Nanobody substitutions against a prepilin-type protein from Allochromatium

The target was a prepilin-type N-terminal cleavage/methylation domain-containing protein from Allochromatium.

Target sequence: MRRTTFDQGRRRDQRGFSLNEALISLTVLTSGLLTLAQFQGDLHENRRQTKAQTTAINLVLDKVEELRDLAAGGETLQDGEDIAAERPGDSTRFARSWTIRPGAQSGVDEVRVVARWEGAGGELRTTGLRTLIAP

Starting nanobody, numbered sequentially: EVQLVESGGGVVQPGGSLRLSCVASRIDYSLRVMAWYRQTPGNQRDWLATIFRTGFRFYADSVKGRFTVSRDNAKNTVYLQMNSLRPEDTALYYCRDEDRDYWGQGTLVTVSS

The predicted pose of the binder on its target:
Amino acid sequence: MRRTTFDQGRRRDQRGFSLNEALISLTVLTSGLLTLAQFQGDLHENRRQTKAQTTAINLVLDKVEELRDLAAGGETLQDGEDIAAERPGDSTRFARSWTIRPGAQSGVDEVRVVARWEGAGGELRTTGLRTLIAP
Amino acid sequence: EVQLVESGGGVVQPGGSLRLSCVASRIDYSLRVMAWYRQTPGNQRDWLATIFRTGFRFYADSVKGRFTVSRDNAKNTVYLQMNSLRPEDTALYYCRDEDRDYWGQGTLVTVSS
């Protein structure tokens, strides 16, 4: 009869950590912590990009409201461009452009407003809105 | 229908220079927000530079200091001056109307010794 069923089964289950098992466990823990640190760095970069995106969206909406005010005042809308910032002296510059096309209904214009800025990685970022404007 | 036409591509040695041009096919089409891109086989198009009608410019970090985008509104033409060319600049170069999403057919630039 083998002795494996009484104490050997429990000894295998209840044996303490070997040095190798401790080293493997530490390595796994360390790798997991490094992965979490990298993920947190990515979250901080995402927050900066989100702030610039939110600013760009607000600048687009501001131009749409300006165009609505012009149309309500009886002005003919025209294409254009400008440079905008959230506030004076802001280091991030947003270039806006807008295009006007006739809408499906007489007297209604289709307007597209786009904001562009340089992203943190040196890439060009863009956001925009298309809407209809009637006087 | 508007077509954008690039020109000025060719073969040049490393360290050389080229100037690319982009025009619209219709005389009544005014170029506004224009950009340059490039593409190597099997890769997505990479943005290089954007120029506004007012002359405001953006550049990708990879080409800052070597490439200059410019325009001549009287000729309705946008240019890309490429200096200090490297073998990795070998690509098909496109201009694009950023507001209307029109693309050109591309002009090939080859940098090799």

All structures and effects on binding were computed rather than measured.

The first design changed the binder's Arg32 to Trp in CDR1 and Phe52 to Tyr in CDR2. Arg32 had rested against target Asp79 and hydrogen-bonded to the Gly80 and Trp98 backbone, while Phe52 had touched target Glu81 and Ala95. Relative to the starting nanobody, the pair was predicted to bind better and became the incumbent. Trp32 covered target Asp79 through Glu81. Tyr52 added contact with target Arg96 and Arg116, hydrogen-bonding to Arg116 and the Ala95 backbone. Its hydroxyl plausibly helped, although neither substitution was isolated.

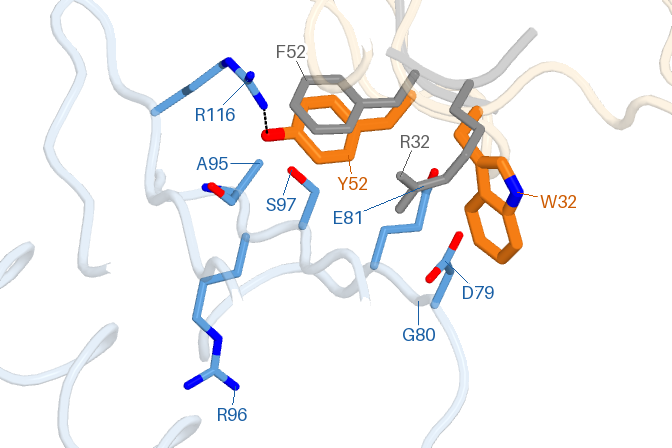
Arg32 to Trp and Phe52 to Tyr near target Asp79, Glu81 and Arg116, with old side chains gray, new ones orange and target residues blue. The close-ups each come from a single predicted structure, whose polar contacts are dashed; some don't hold up in repeat predictions, and the text doesn't count them.

The next design changed Arg100 to Tyr in CDR3, where the arginine had formed a salt bridge with target Asp79. Swapping in tyrosine was predicted to leave a much weaker binder, and it was discarded. No reliable pose emerged, suggesting that the charge pair mattered in this background.

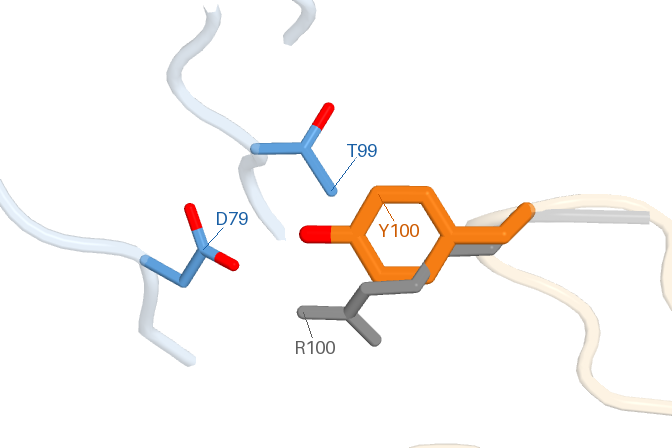
Arg100 to Tyr, laid onto the earlier design's pose, beside target Asp79 and Thr99.

Trp32 to Ile replaced the ring covering target Asp79, Gly80 and Glu81. The binder bearing it underperformed the incumbent in prediction, so Trp32 stayed. Isoleucine reached only Asp79. In this setting the lost coverage probably outweighed the binder's Asp99 gaining contact with target Thr99 and a salt bridge to Arg112.

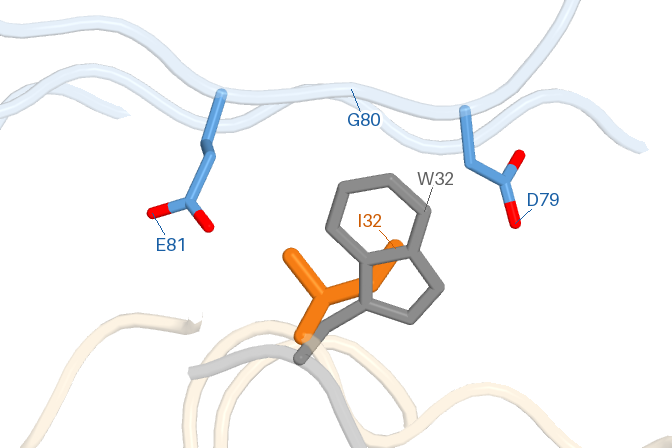
Trp32 to Ile beside target Asp79, Gly80 and Glu81.

Three CDR2 substitutions followed: Tyr52 to Leu, Phe56 to Tyr and Tyr59 to Ile. Tyr52 had bridged target Ala95 and Arg116, Phe56 had lain against Ile83, Arg93 and Ala95, and Tyr59 had grazed Glu118 and Gly122. Predicted binding was about the same, and the incumbent stood. Leu52 kept target Glu81 and Ala95 without hydrogen bonds, Tyr56 kept only Ile83, and Ile59 brushed Gly122. The contacts did not explain why these losses cost so little.

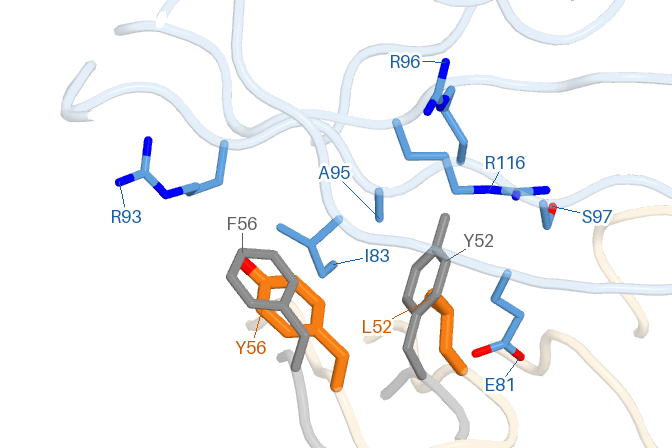
Tyr52 to Leu and Phe56 to Tyr near target Glu81, Ile83, Ala95 and Arg116.

Phe56 to Ile removed the ring resting on target Ile83, Arg93 and Ala95. The swap was expected to leave a far weaker binder and was dropped. Only the Ile83 contact survived. Since Tyr56 had been tolerated with the same reduced contact, albeit alongside other substitutions, a flat aromatic shape may have been what counted.

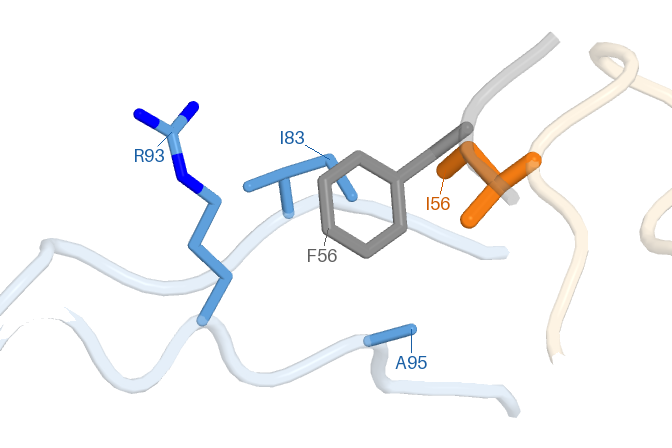
Phe56 to Ile beside target Ile83, Arg93 and Ala95.

Another design combined Ser30 to Ile, Trp32 to Arg and Glu98 to Asp. The binder's Ser30 had no lasting contact, Trp32 had covered target Asp79 through Glu81, and Glu98 had skimmed Arg116. This binder outperformed the incumbent in the model and replaced it. Arg32 formed a salt bridge with target Asp79 and regained its hydrogen bonds to the Gly80 and Trp98 backbone, while the other positions engaged no more than before. Charge pairing was a plausible contributor, but the credit could not be divided.

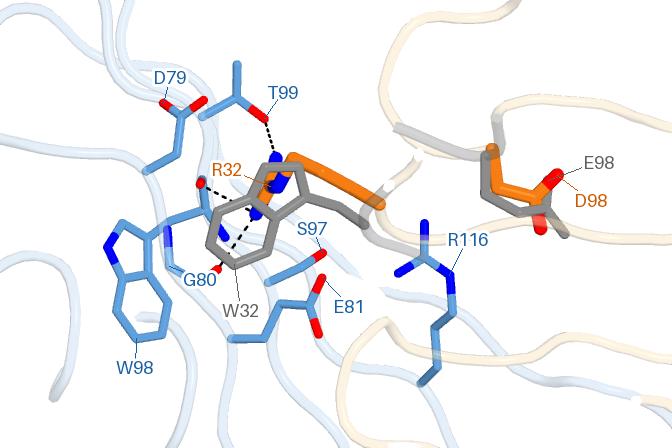
Trp32 to Arg and Glu98 to Asp near target Asp79, Gly80, Trp98 and Arg116.

Arg32 to Ile, Phe56 to His and Arg100 to His came next. Both arginines had paired with target Asp79, and Phe56 had covered Ile83, Arg93 and Ala95. Relative to the incumbent, the trio was predicted to bind far worse and was rejected. The model could not place it confidently. Losing the charge pairs while putting a more polar ring against target Ile83 may have been too much at once.

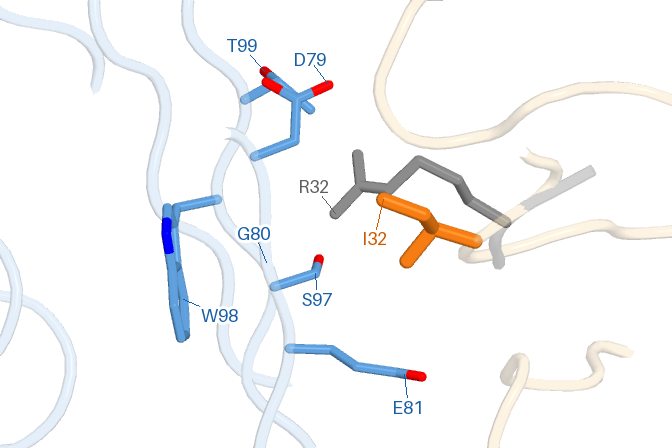
Arg32 to Ile near target Asp79, Gly80 and Trp98.

The following design made Val33 to Leu, Tyr52 to Phe and Arg100 to Trp. Val33 had lightly touched target Glu81, Ser97 and Arg116, Tyr52 had hydrogen-bonded to Ala95 and Arg116, and Arg100 had paired with Asp79. Swapping these in left a much weaker predicted binder, which was not kept. Its pose was uncertain, and the lost hydroxyl, the lost charge or crowding by leucine could each have contributed.

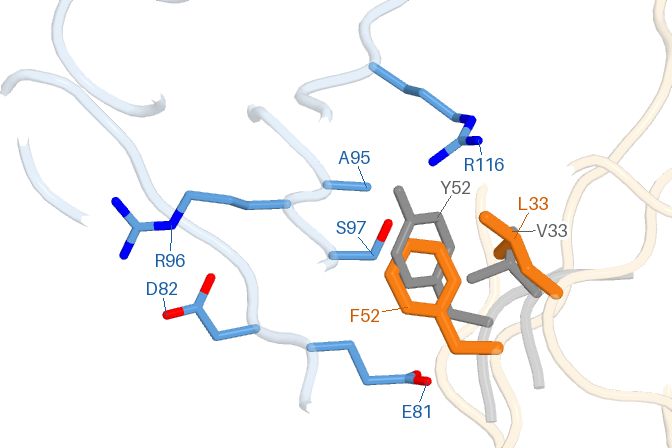
Val33 to Leu and Tyr52 to Phe near target Glu81, Ala95, Ser97 and Arg116.

Thr54 to Ser trimmed a CDR2 residue that had only grazed target Glu81. The binder bearing serine was predicted to outperform the incumbent and took its place. Ser54 made a backbone hydrogen bond to Glu81, perhaps because removing the methyl group let the loop settle closer.

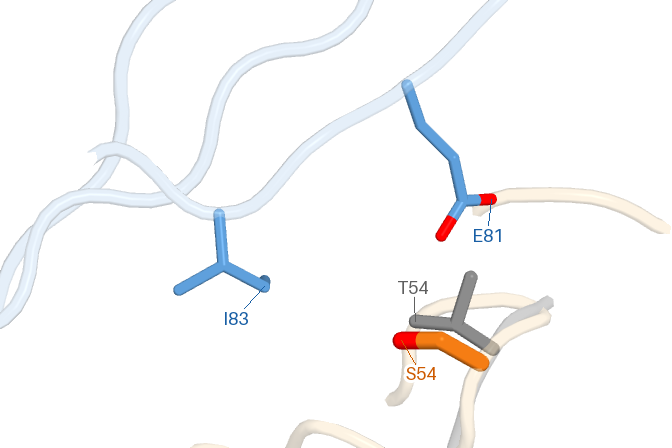
Thr54 to Ser beside target Glu81 and Ile83.

Arg53 to Tyr, Arg57 to Thr and Arg100 to Tyr were then combined. Arg53 had bonded through its backbone to target Glu81, Arg57 had no steady partner, and Arg100 had paired with Asp79. Expected binding matched the incumbent's, and the design was not adopted. Tyr53 kept the backbone bond and Thr57 brushed target Arg93. Tyr100 lay against target Thr99 and Arg101, and the binder's Asp98 gained a salt bridge to Arg116. These gains may have offset the lost charge pair, and Arg32, absent when Tyr100 was first tried, was now available to Asp79.

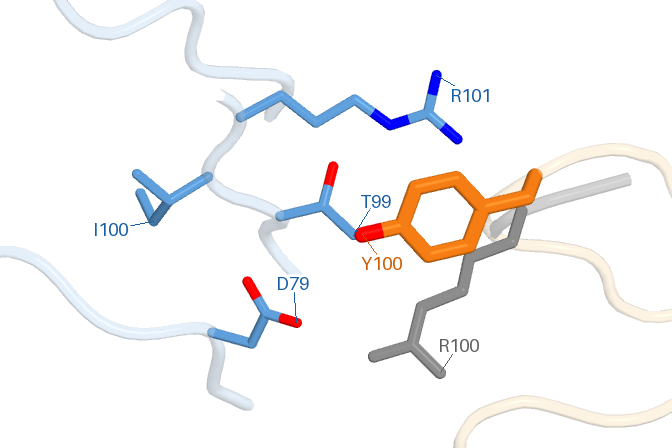
Arg100 to Tyr near target Asp79, Thr99 and Arg101.

Arg53 to Tyr was also tried alone, at the position whose backbone bonded to target Glu81. The swap was predicted to leave an equally good binder, and Arg53 stayed. The bond persisted, presumably because it did not depend on the side chain.

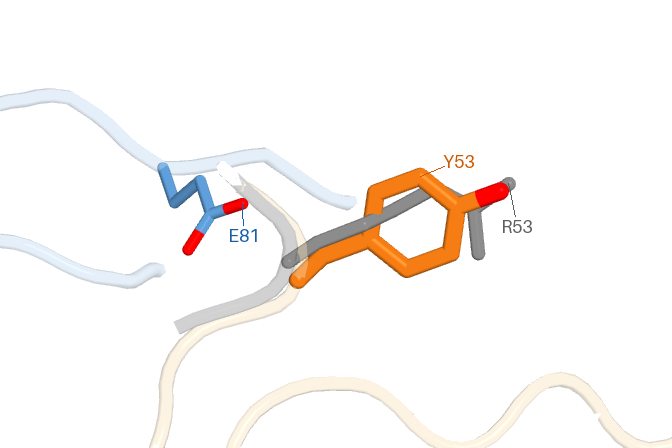
Arg53 to Tyr beside target Glu81.

Phe56 to Glu put a carboxylate where the ring had met target Ile83, Arg93 and Ala95. The binder bearing it fell far below the incumbent in prediction and was discarded. No dependable pose was found. Despite the nearby arginine, this largely nonpolar patch probably suited a charge poorly.

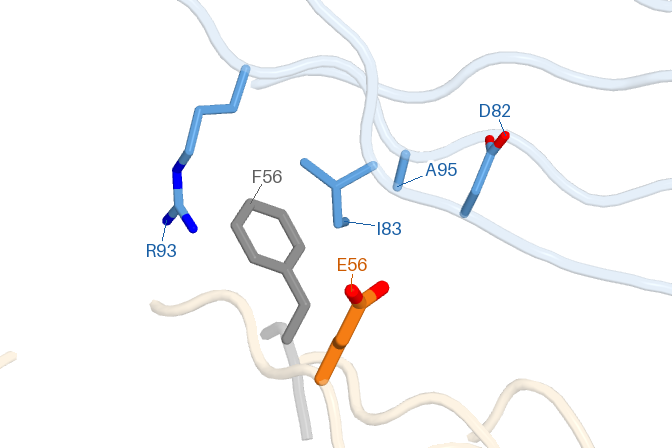
Phe56 to Glu near target Ile83, Arg93 and Ala95.

Another design carried Tyr52 to Arg, Ser54 to Tyr and Asp99 to Glu. Tyr52 had bonded to target Ala95 and Arg116, and Ser54 to Glu81. Asp99 had touched target Thr99, hydrogen-bonded to Ser97 and Arg112, and paired with Arg116. Relative to the incumbent, modelled binding was far worse, and nothing was carried forward. The pose was unresolved. Repulsion from target Arg116, bulk beside Glu81 and a displaced carboxylate were all possible causes.

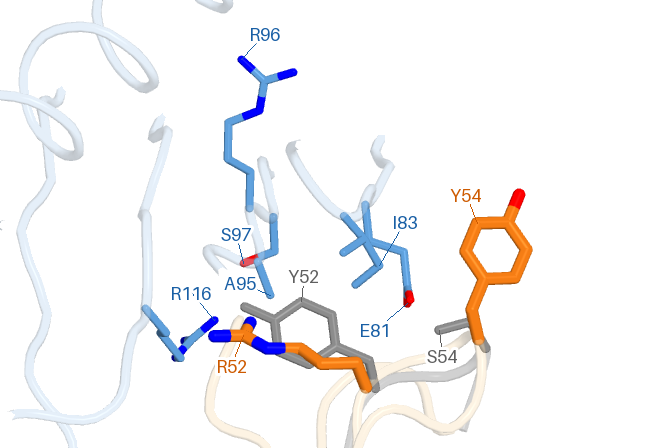
Tyr52 to Arg and Ser54 to Tyr, laid onto the earlier design's pose, near target Glu81, Ala95 and Arg116.

Tyr52 to Gln replaced the ring contacting target Glu81, Ala95, Arg96 and Arg116. Swapping in glutamine was predicted to leave a much weaker binder, so Tyr52 stayed. Gln52 still touched Glu81 and Ala95 and bonded to the target backbone at Asp82 and Arg96, but lost Arg116, which gained a salt bridge with the binder's Asp98. Given the earlier tolerance of leucine in combination, nonpolar bulk probably mattered more here than hydrogen bonding alone.

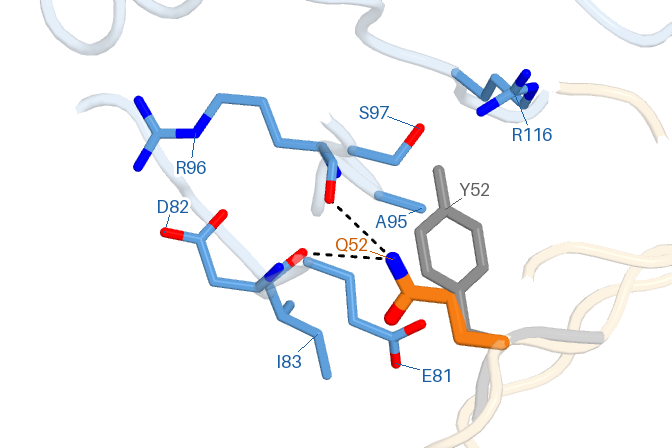
Tyr52 to Gln near target Glu81, Asp82, Ala95, Arg96 and Arg116.

Tyr29 to His, Arg32 to Ile and Arg100 to Tyr were made together. Tyr29 had no stable contact, Arg32 had rested against target Asp79, and Arg100 had paired with it. The binder bearing them outperformed the incumbent in prediction and succeeded it. His29 grazed target Asp79, Ile32 lay against Gly80 and Glu81, and Tyr100 hydrogen-bonded to Asp79 while covering Thr99 and Arg101. The binder's Ser54 added a hydrogen bond to target Glu81, and Asp98 paired with Arg116. Ile32 and Tyr100 had each fared badly alone, so their value apparently depended on the surrounding residues.

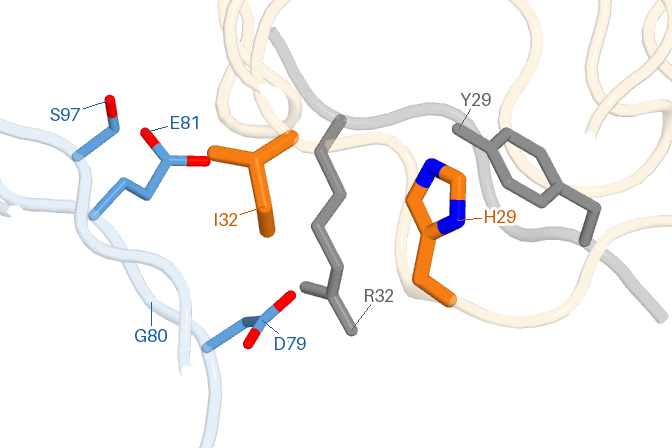
Tyr29 to His and Arg32 to Ile near target Asp79, Gly80 and Glu81.

This last design was the best overall, with a confidently modelled interface and far better predicted binding than the start. It carried His29, Ile30, Ile32, Tyr52, Ser54, Asp98 and Tyr100.

Final sequence: EVQLVESGGGVVQPGGSLRLSCVASRIDHILIVMAWYRQTPGNQRDWLATIYRSGFRFYADSVKGRFTVSRDNAKNTVYLQMNSLRPEDTALYYCRDDDYDYWGQGTLVTVSS

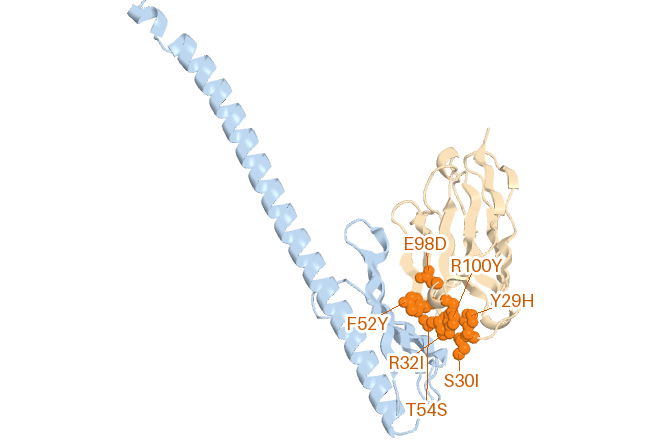
The final complex, with the target pale blue, the binder pale orange and side chains differing from the start as orange spheres.

Overall, the predictions favored a binder that covered the target's strands with CDR2 aromatics: Tyr52 across Ala95 and Arg116, and Phe56 over Ile83, Arg93 and Ala95. They preferred a small serine at binder position 54 beside target Glu81, while position 53 accepted either arginine or tyrosine. The binder's Asp98 and Asp99 supplied acidic partners for target Arg116. Its Trp47 against target Glu123 and Leu124, Phe58 against Trp117 and Leu124, and Lys64 paired with Glu118 also carried the interface but were never varied.

Around target Asp79, the predictions favored choosing binder positions 32 and 100 together, either as arginines or as Ile32 with Tyr100 in the final combination. They argued against glutamine at 52, isoleucine or glutamate at 56, and assuming that a substitution at 32 or 100 would behave alike in every background.